Antibody Fv mutations against a Bacillota transcriptional repressor

The target is a transcriptional repressor from Bacillota, possibly a single domain: MERRMTRQRRLILDAVNSTTGHPTADMVYRMLQERGTGIGLATVYRNLNYLAEEGVIRKVTTPHSSDHFDGDTRPHYHAVCQSCGEVADVFLEPEGALIRRAEEACGYQLRSHEVIFYGLCKKCRDKINGGN

The starting Fv, with heavy (HC) and light (LC) chains each numbered sequentially: VH: QVQLTESGPGLVAPSQSLSITCTVSGFSLTDYEVHWVRQPPGKGLEWLVVIWIEGDKDYNSALKSRLSISKDNSKSQVFLKMNSLQTDDTAMYYCARDSYFDYWGQGTTLTVSS VL: DIELTQSPATLSVTPGDSVSLSCRASQSIRNLLHWYQQKSHESPRLLIKYATRLMSGIPSRFSGSGSGTDFTLSINSVETEDFGMYFCQQSFGTSPTFGGGTKLEIK

Backbone model:
């Protein structure tokens, strides 16, 4: 089945694609309220999950925060700020040696991997390093 | 292969109405919205109207009182009507799909001349 | 309506030059800005969507940058096939608008 694109789904997709900040559903909802669209939060959730399931966007699931959504579907990694929860893209070349070493360690044939880095974003790092 | 093709009357007298048709192939009007855009000779592009897959519409506010749009999903056709034509409505009229206009028709020329 | 102002109106260059075309929005449109090329007697051709995302089949000498109100289309080492008109278009909300265009012509 080909992708179906409604006015609401297009507006939701455009909101995700308008930022590199990897918004949560709540953030997407607020962006759409600022544009005066009248789209409800439940509709935002359903469309974000639909778009992620169809591979139009990526859903970034982290252990300690709400799901974030990324319009860039190129293979890449993510970094999560442990202080504020911000998610950033990490564009590194695929680590072929890492995958091979993992296969050797577990005996599986591995077909995919994800890497999530944890630390501090620039803002939170600067607060700590700035002494206040 | 995705195609859009416009057809229209070519020449129309002032104060009359324009009716032009966009016929699409390679995709369904239940899957993609279609826009109308015009370009006066030697000038820039002006967006006119969109019809969404669910039938909702959005119009260029300056032209809204003169524009109407409809579609027939089963015939793969989108219809544009513009009333009260003036000579400055002379332009190439294009249909295009999606919000970033990934496919355009070749356009149809409208001349409004007394 | 959101106005897009393109500059310069005309840019005269020699093949091999690198150029930058500007598009400025009257309010923030985040990255909902798209770039088109139009050659004589042809329909517009989408080059870049969402300010920076190069469309499949477009030469890598084209690139886009910017967000908010200021956007740039760059062509590294202009080729003879690149001469023509360039337009920006915003898709913020449901009322798209186009810039007035920049003509890229041979010097």
């Amino acid at each position: 089945m080909e992708r179906r694109m409604t006015r609401q789904r297009r507006l939701i997709l455009d909101a995700v694609n308008s930022t590199t900040g990897h918004p949560t559903a709540d953030m997407v909802y607020r962006m759409l309220q600022e544009r005066g669209t009248g789209i409800g939060l439940a509709t935002v959730y359903r469309n974000l999950n639909y778009l992620a399931e169809e591979g139009v966007i990526r859903k970034v699931t982290t252990p300690h925060s709400s799901d974030h959504f990324d319009g860039d579907t190129r293979p890449h990694y993510h970094a999560v700020c442990q202080s504020c929860g911000e998610v950033a893209d990490v564009f590194l070349e695929p680590e072929g040696a890492l995958i091979r070493r993992a296969e050797e360690a577990c005996g599986y044939q591995l077909r995919s991997h994800e890497v999530i880095f944890y630390g501090l974003c620039k803002k939170c790092r600067d607060k700590i390093n700035g002494g206040n | 292969q995705v195609q859009l093709t416009e057809s229209g009357p070519g020449l129309v007298a002032p104060s009359q109405s324009l009716s032009i048709t966009c016929t699409v192939s390679g995709f369904s009007l239940t899957d993609y919205e279609v826009h109308w855009v015009r370009q006066p000779p030697g000038k820039g592009l002006e967006w006119l109207v969109v019809i969404w897959i669910e039938g909702d519409k959005d119009y260029n506010s300056a032209l809204k009182s003169r524009l109407s749009i409809s579609k027939d999903n089963s015939k793969s056709q989108v219809f544009l009507k513009m009333n009260s034509l003036q000579t400055d409505d002379t332009a190439m009229y294009y249909c295009a799909r999606d919000s970033y206009f990934d496919y355009w028709g070749q356009g149809t020329t409208l001349t409004v001349s007394s | 309506d959101i106005e897009l102002t393109q500059s310069p109106a005309t840019l005269s260059v020699t093949p091999g030059d690198s150029v930058s075309l500007s598009c400025r929005a009257s309010q923030s449109i985040r990255n909902l800005l798209h770039w088109y090329q139009q050659k004589s007697h042809e329909s517009p051709r989408l080059l870049i969507k969402y300010a920076t995302r190069l469309m499949s089949g477009i030469p890598s000498r084209f690139s886009g940058s910017g967000s908010g109100t200021d956007f740039t289309l760059s062509i590294n080492s202009v080729e003879t096939e690149d001469f023509g008109m360039y337009f920006c278009q915003q898709s913020f909300g449901t009322s798209p608008t186009f810039g007035g265009g920049t003509k890229l012509e041979i010097k």

All structures and binding outcomes here are computed predictions, not measurements.

1. The HC D58Y + LC R30S mutant should bind about as well as the parent sequence, which stays. In HC CDR2, Y58 trades a salt bridge to target R7 for packing against it. In LC CDR1, S30 loses the bridge to target E34 and only grazes S18. Either these bridges contribute little or the tyrosine compensates.

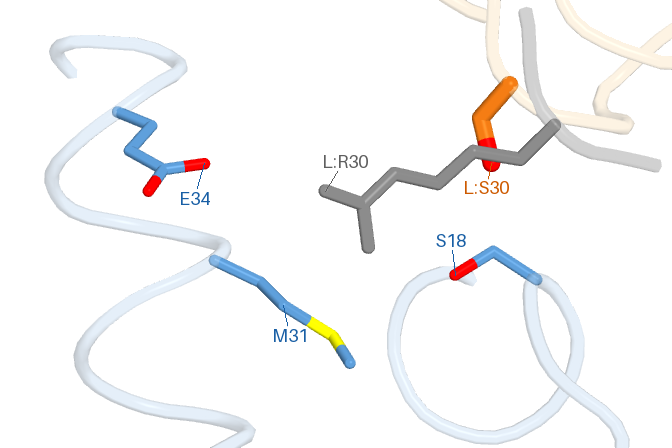
LC R30S near target S18, M31 and E34, with the old side chain gray, the new one orange and target residues blue. These views use one predicted model apiece and draw its polar contacts as dashes; only those that persist from model to model count as bonds in the text.

2. According to the model, HC Y32L + LC G93N likely diminishes binding, and no reliable pose emerges. The original CDR residues only brush target E2 and R35, respectively, so lost contacts hardly explain it.

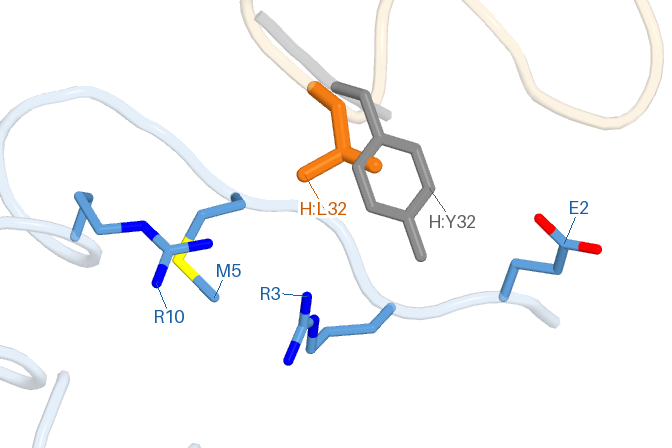
HC Y32L, overlaid on the parent pose, near target E2, R3, M5 and R10.

3. When HC E54L + D56E + D58K is introduced, the predicted complex is much weaker and cannot be placed confidently. All three CDR2 positions face target R7. Leucine cannot reproduce E54's side-chain hydrogen bond to the R7 backbone, and lysine puts a positive charge where D58 paired with the arginine, so both are plausible culprits.

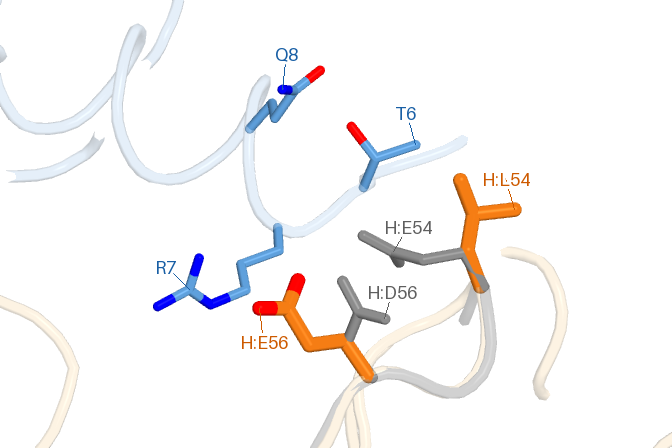
HC E54L + D56E, overlaid on the parent pose, near target T6, R7 and Q8.

4. LC G93S + T94Y is predicted to bind worse than the parent sequence, with no dependable pose. These CDR3 residues originally skim target R35 and R7, respectively, which explains little. Both replacements of G93 accompany a loss, so the loop may need glycine's flexibility, though neither is tested alone.

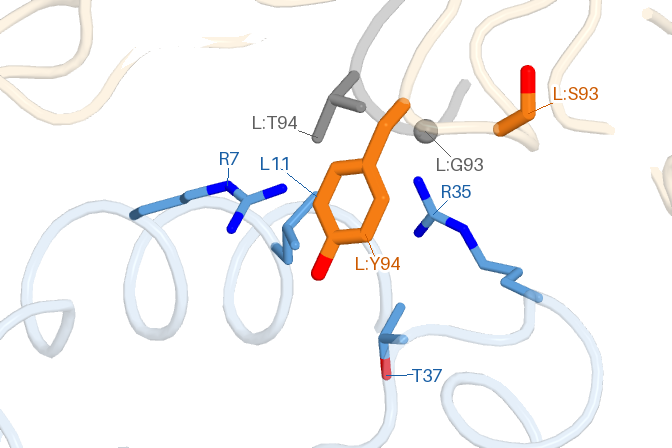
LC G93S + T94Y near target R7, L11, R35 and T37.

5. Adding HC E54D + G55D + S99F should make binding tighter, and this becomes the parent sequence. In CDR3, S99 hydrogen-bonded to target R10; F99 instead lies across R10, L11 and D14, a helical surface whose aliphatic atoms should suit a ring. D54 keeps the T6 packing and R7 backbone bond, while D55 makes no lasting contact. HC D56 now packs against target R7, and the LC S91 backbone bonds to R35. The phenylalanine is an attractive explanation, but it is not isolated.

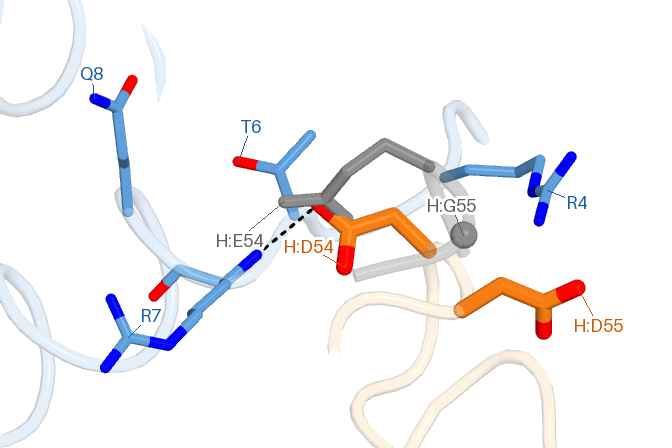
HC E54D + G55D near target R4, T6, R7 and Q8.

6. HC D54Y + D58E + F99S sharply weakens predicted binding, leaving the pose uncertain. Position 58 stays acidic, but the carboxylate that bonds to the target R7 backbone goes, as does the ring covering R10, L11 and D14. Serine at 99 supported a pose in the starting design, so that reversion is probably not the whole story.

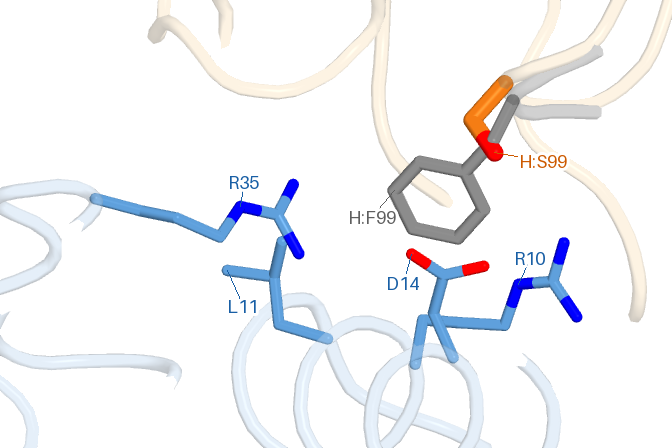
HC F99S, overlaid on the parent pose, near target R10, L11, D14 and R35.

7. The HC Y32D + LC L32Y mutant should bind far less avidly than the parent sequence, and its placement is unresolved. LC L32 packs against target R35, where tyrosine may be too bulky. HC Y32 only grazes target R10, but both of its replacements accompany losses, so it may support its own CDR1 loop.

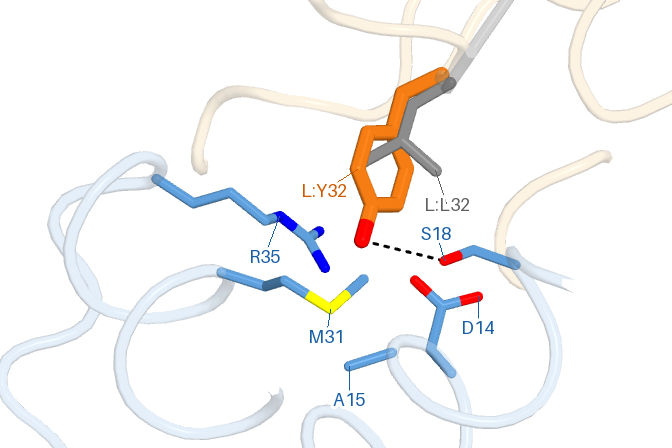
LC L32Y near target D14, A15, S18, M31 and R35.

8. In the model, HC E33I + I53A likely enhances binding, and both mutations enter the parent sequence. In CDR1, I33 gives up the salt bridge to target R10 and scarcely reaches it. In CDR2, A53 keeps target M5 but releases T6. Meanwhile the HC D31 backbone gains a bond to R10, HC W52 reaches L11, and HC D56 no longer packs against R7, though it pairs with it by charge. Perhaps the loops seat better, with HC D98 sufficing as R10's acidic partner.

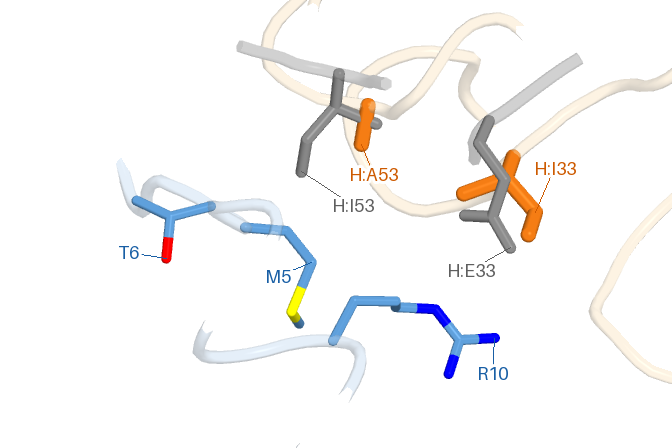
HC E33I + I53A near target M5, T6 and R10.

9. With HC D54G + D56N + LC F92L, the modelled complex is much weaker and has no trustworthy pose. The HC mutations remove two acids serving target R7, one bonded to its backbone and one to its side chain. In LC CDR3, leucine offers less surface than F92 laid against target E34 and R35. Either site could be responsible.

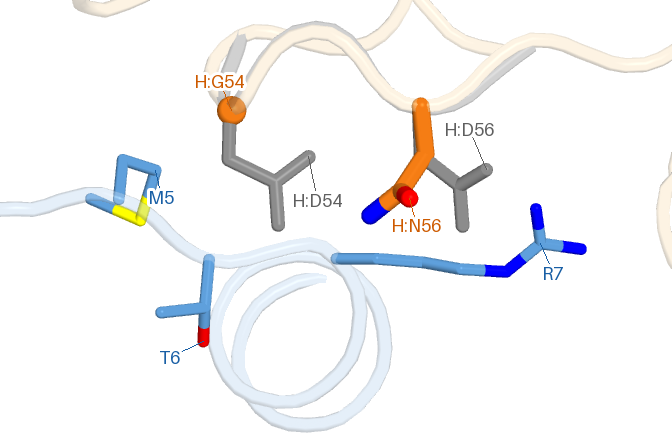
HC D54G + D56N, overlaid on the parent pose, near target M5, T6 and R7.

10. HC F99N + Y100N + LC F92Y is predicted to fare far worse than the parent sequence. N99 retains target R10 but loses L11 and D14, N100 gives up a marginal touch on D14, and Y92 holds R35 without E34. HC W52 and A53 pick up contacts on target R4 to T6, while W52's contact with L11 and the HC D31 and D54 hydrogen bonds disappear. Without the ring at 99, the HC may slip along the target.

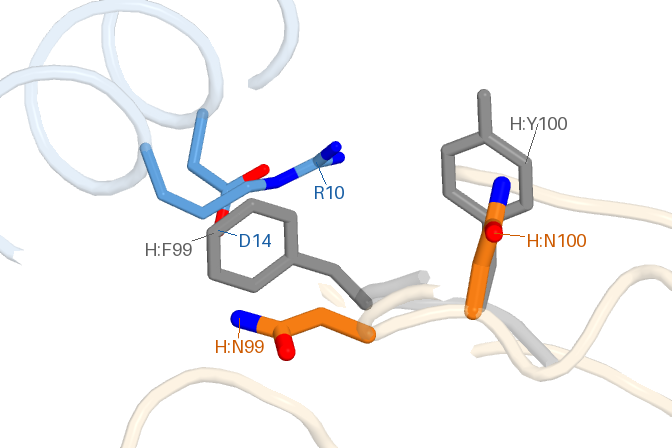
HC F99N + Y100N, with the parent overlaid on the new pose, near target R10 and D14.

11. Introducing HC D54L + D56Q + LC R53Y should make binding much weaker, and the model settles on no pose. Two acids facing target R7 are again neutralized. In LC CDR2, R53 packs on target S18 and bonds to the N17 and S18 backbone, an arrangement tyrosine is unlikely to reproduce.

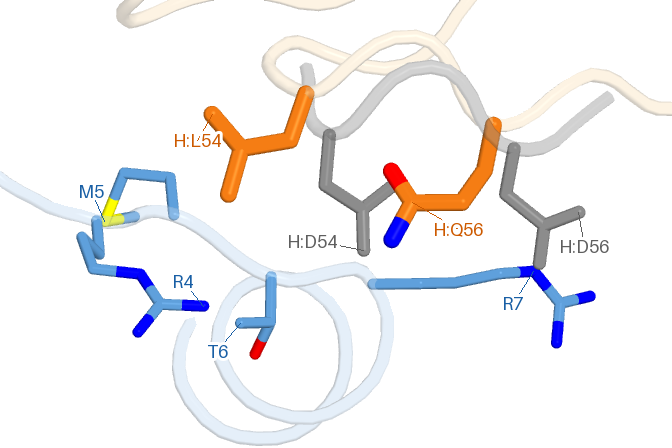
HC D54L + D56Q near target R4, M5, T6 and R7.

12. HC T30L + D54N + F99Y greatly weakens predicted binding, with no convincing pose. T30, in CDR1, only brushes target M5, and the other mutations look conservative. However, asparagine lacks the charge that probably strengthens the bond to the target R7 backbone, and tyrosine adds a hydroxyl that may fit poorly against R10, L11 and D14.

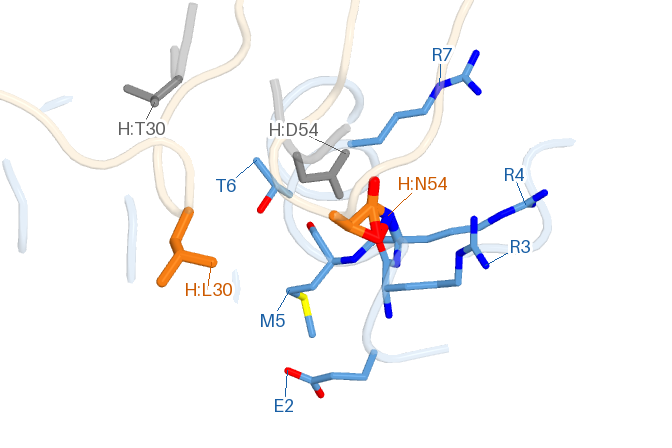
HC T30L + D54N near target E2, R3, R4, M5, T6 and R7.

13. The HC W52Y + D54A mutant should bind far less tightly than the parent sequence, and its pose is indeterminate. The W52 indole spans target R7, R10 and L11, which a smaller ring may not manage. Alanine removes the carboxylate at 54, and every variant lacking one there has done badly, though always alongside other mutations.

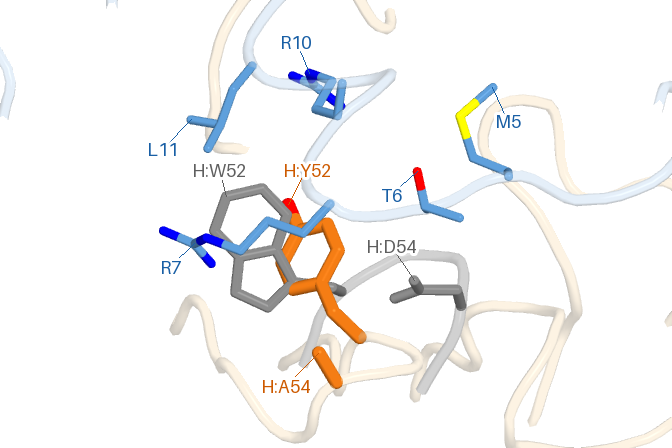
HC W52Y + D54A near target M5, T6, R7, R10 and L11.

14. The model suggests that HC D31Y + F99Y + Y100N greatly diminishes binding. Y31 packs on target R3 and moves its backbone bond from R10 to M5. Y99 keeps R10 but exchanges L11 and D14 for L13, while N100 just grazes R10. HC W52 leaves target L11 and HC D54 lets go of R7. Fresh contacts on target R4 to T6 apparently do not compensate.

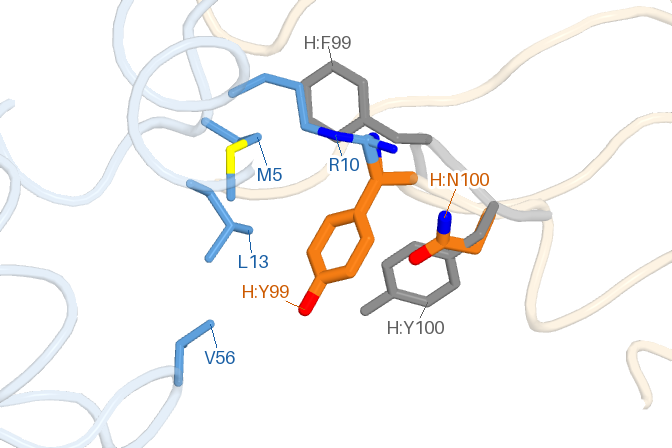
HC F99Y + Y100N, with the parent overlaid on the new pose, near target M5, R10, L13 and V56.

15. When HC D56Y + D98E + LC F92Y is introduced, the predicted complex is weaker and adopts a different pose. Y56 packs on target R7 without the salt bridge. E98, in CDR3, abandons target R10 for R4 and the M5 backbone, and Y92 leaves E34 and R35 to bond through its backbone to R10. Even a retained charge does not guarantee a retained partner, although the shift cannot be assigned to one mutation.

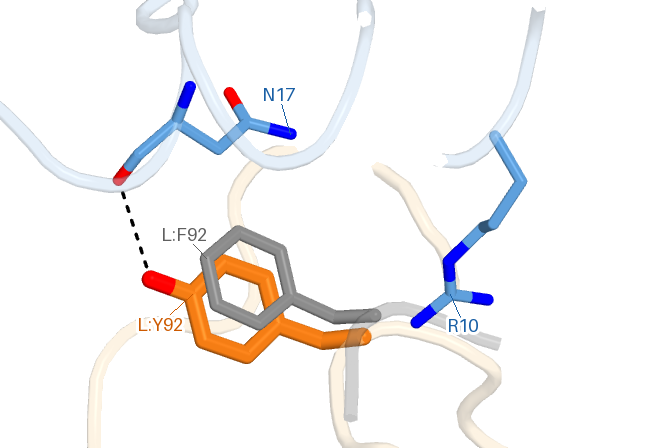
LC F92Y, with the parent overlaid on the new pose, near target R10 and N17.

The best design carries HC E33I + I53A + E54D + G55D + S99F, from trials 5 and 8, with the LC unchanged. It is predicted to bind far better than the start, with moderate confidence in the interface.

Its sequence: VH: QVQLTESGPGLVAPSQSLSITCTVSGFSLTDYIVHWVRQPPGKGLEWLVVIWADDDKDYNSALKSRLSISKDNSKSQVFLKMNSLQTDDTAMYYCARDFYFDYWGQGTTLTVSS VL: DIELTQSPATLSVTPGDSVSLSCRASQSIRNLLHWYQQKSHESPRLLIKYATRLMSGIPSRFSGSGSGTDFTLSINSVETEDFGMYFCQQSFGTSPTFGGGTKLEIK

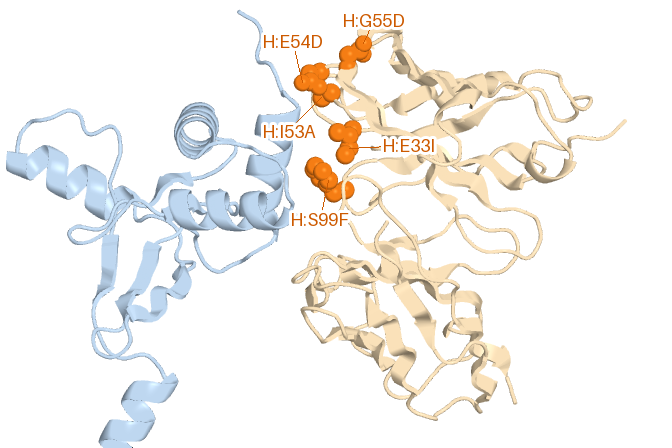
The final complex, with the target pale blue, the binder pale orange and side chains that differ from the start as orange spheres.

For this target, the predictions favor acids around its two central arginines: HC D54 at the R7 backbone, HC D56 and D58 at the R7 side chain, and HC D98 at R10. Position 58 may also accept tyrosine, and HC 33 need not be acidic. They favor aromatic packing from HC W52 and F99 across target R7, R10, L11 and D14, with room for a small HC 53 beside M5. On the LC, Y50 hydrogen-bonds to target D14, N31 and R53 engage the backbone around S18, and L32, S91 and F92 hold R35, while R30's bridge to E34 appears dispensable.

They disfavor losing the acid at HC 54 or 56, polar replacements of HC F99 (even tyrosine), and changes to HC Y32 or LC F92 and G93. Since every trial combines mutations, these preferences for individual positions remain inferences.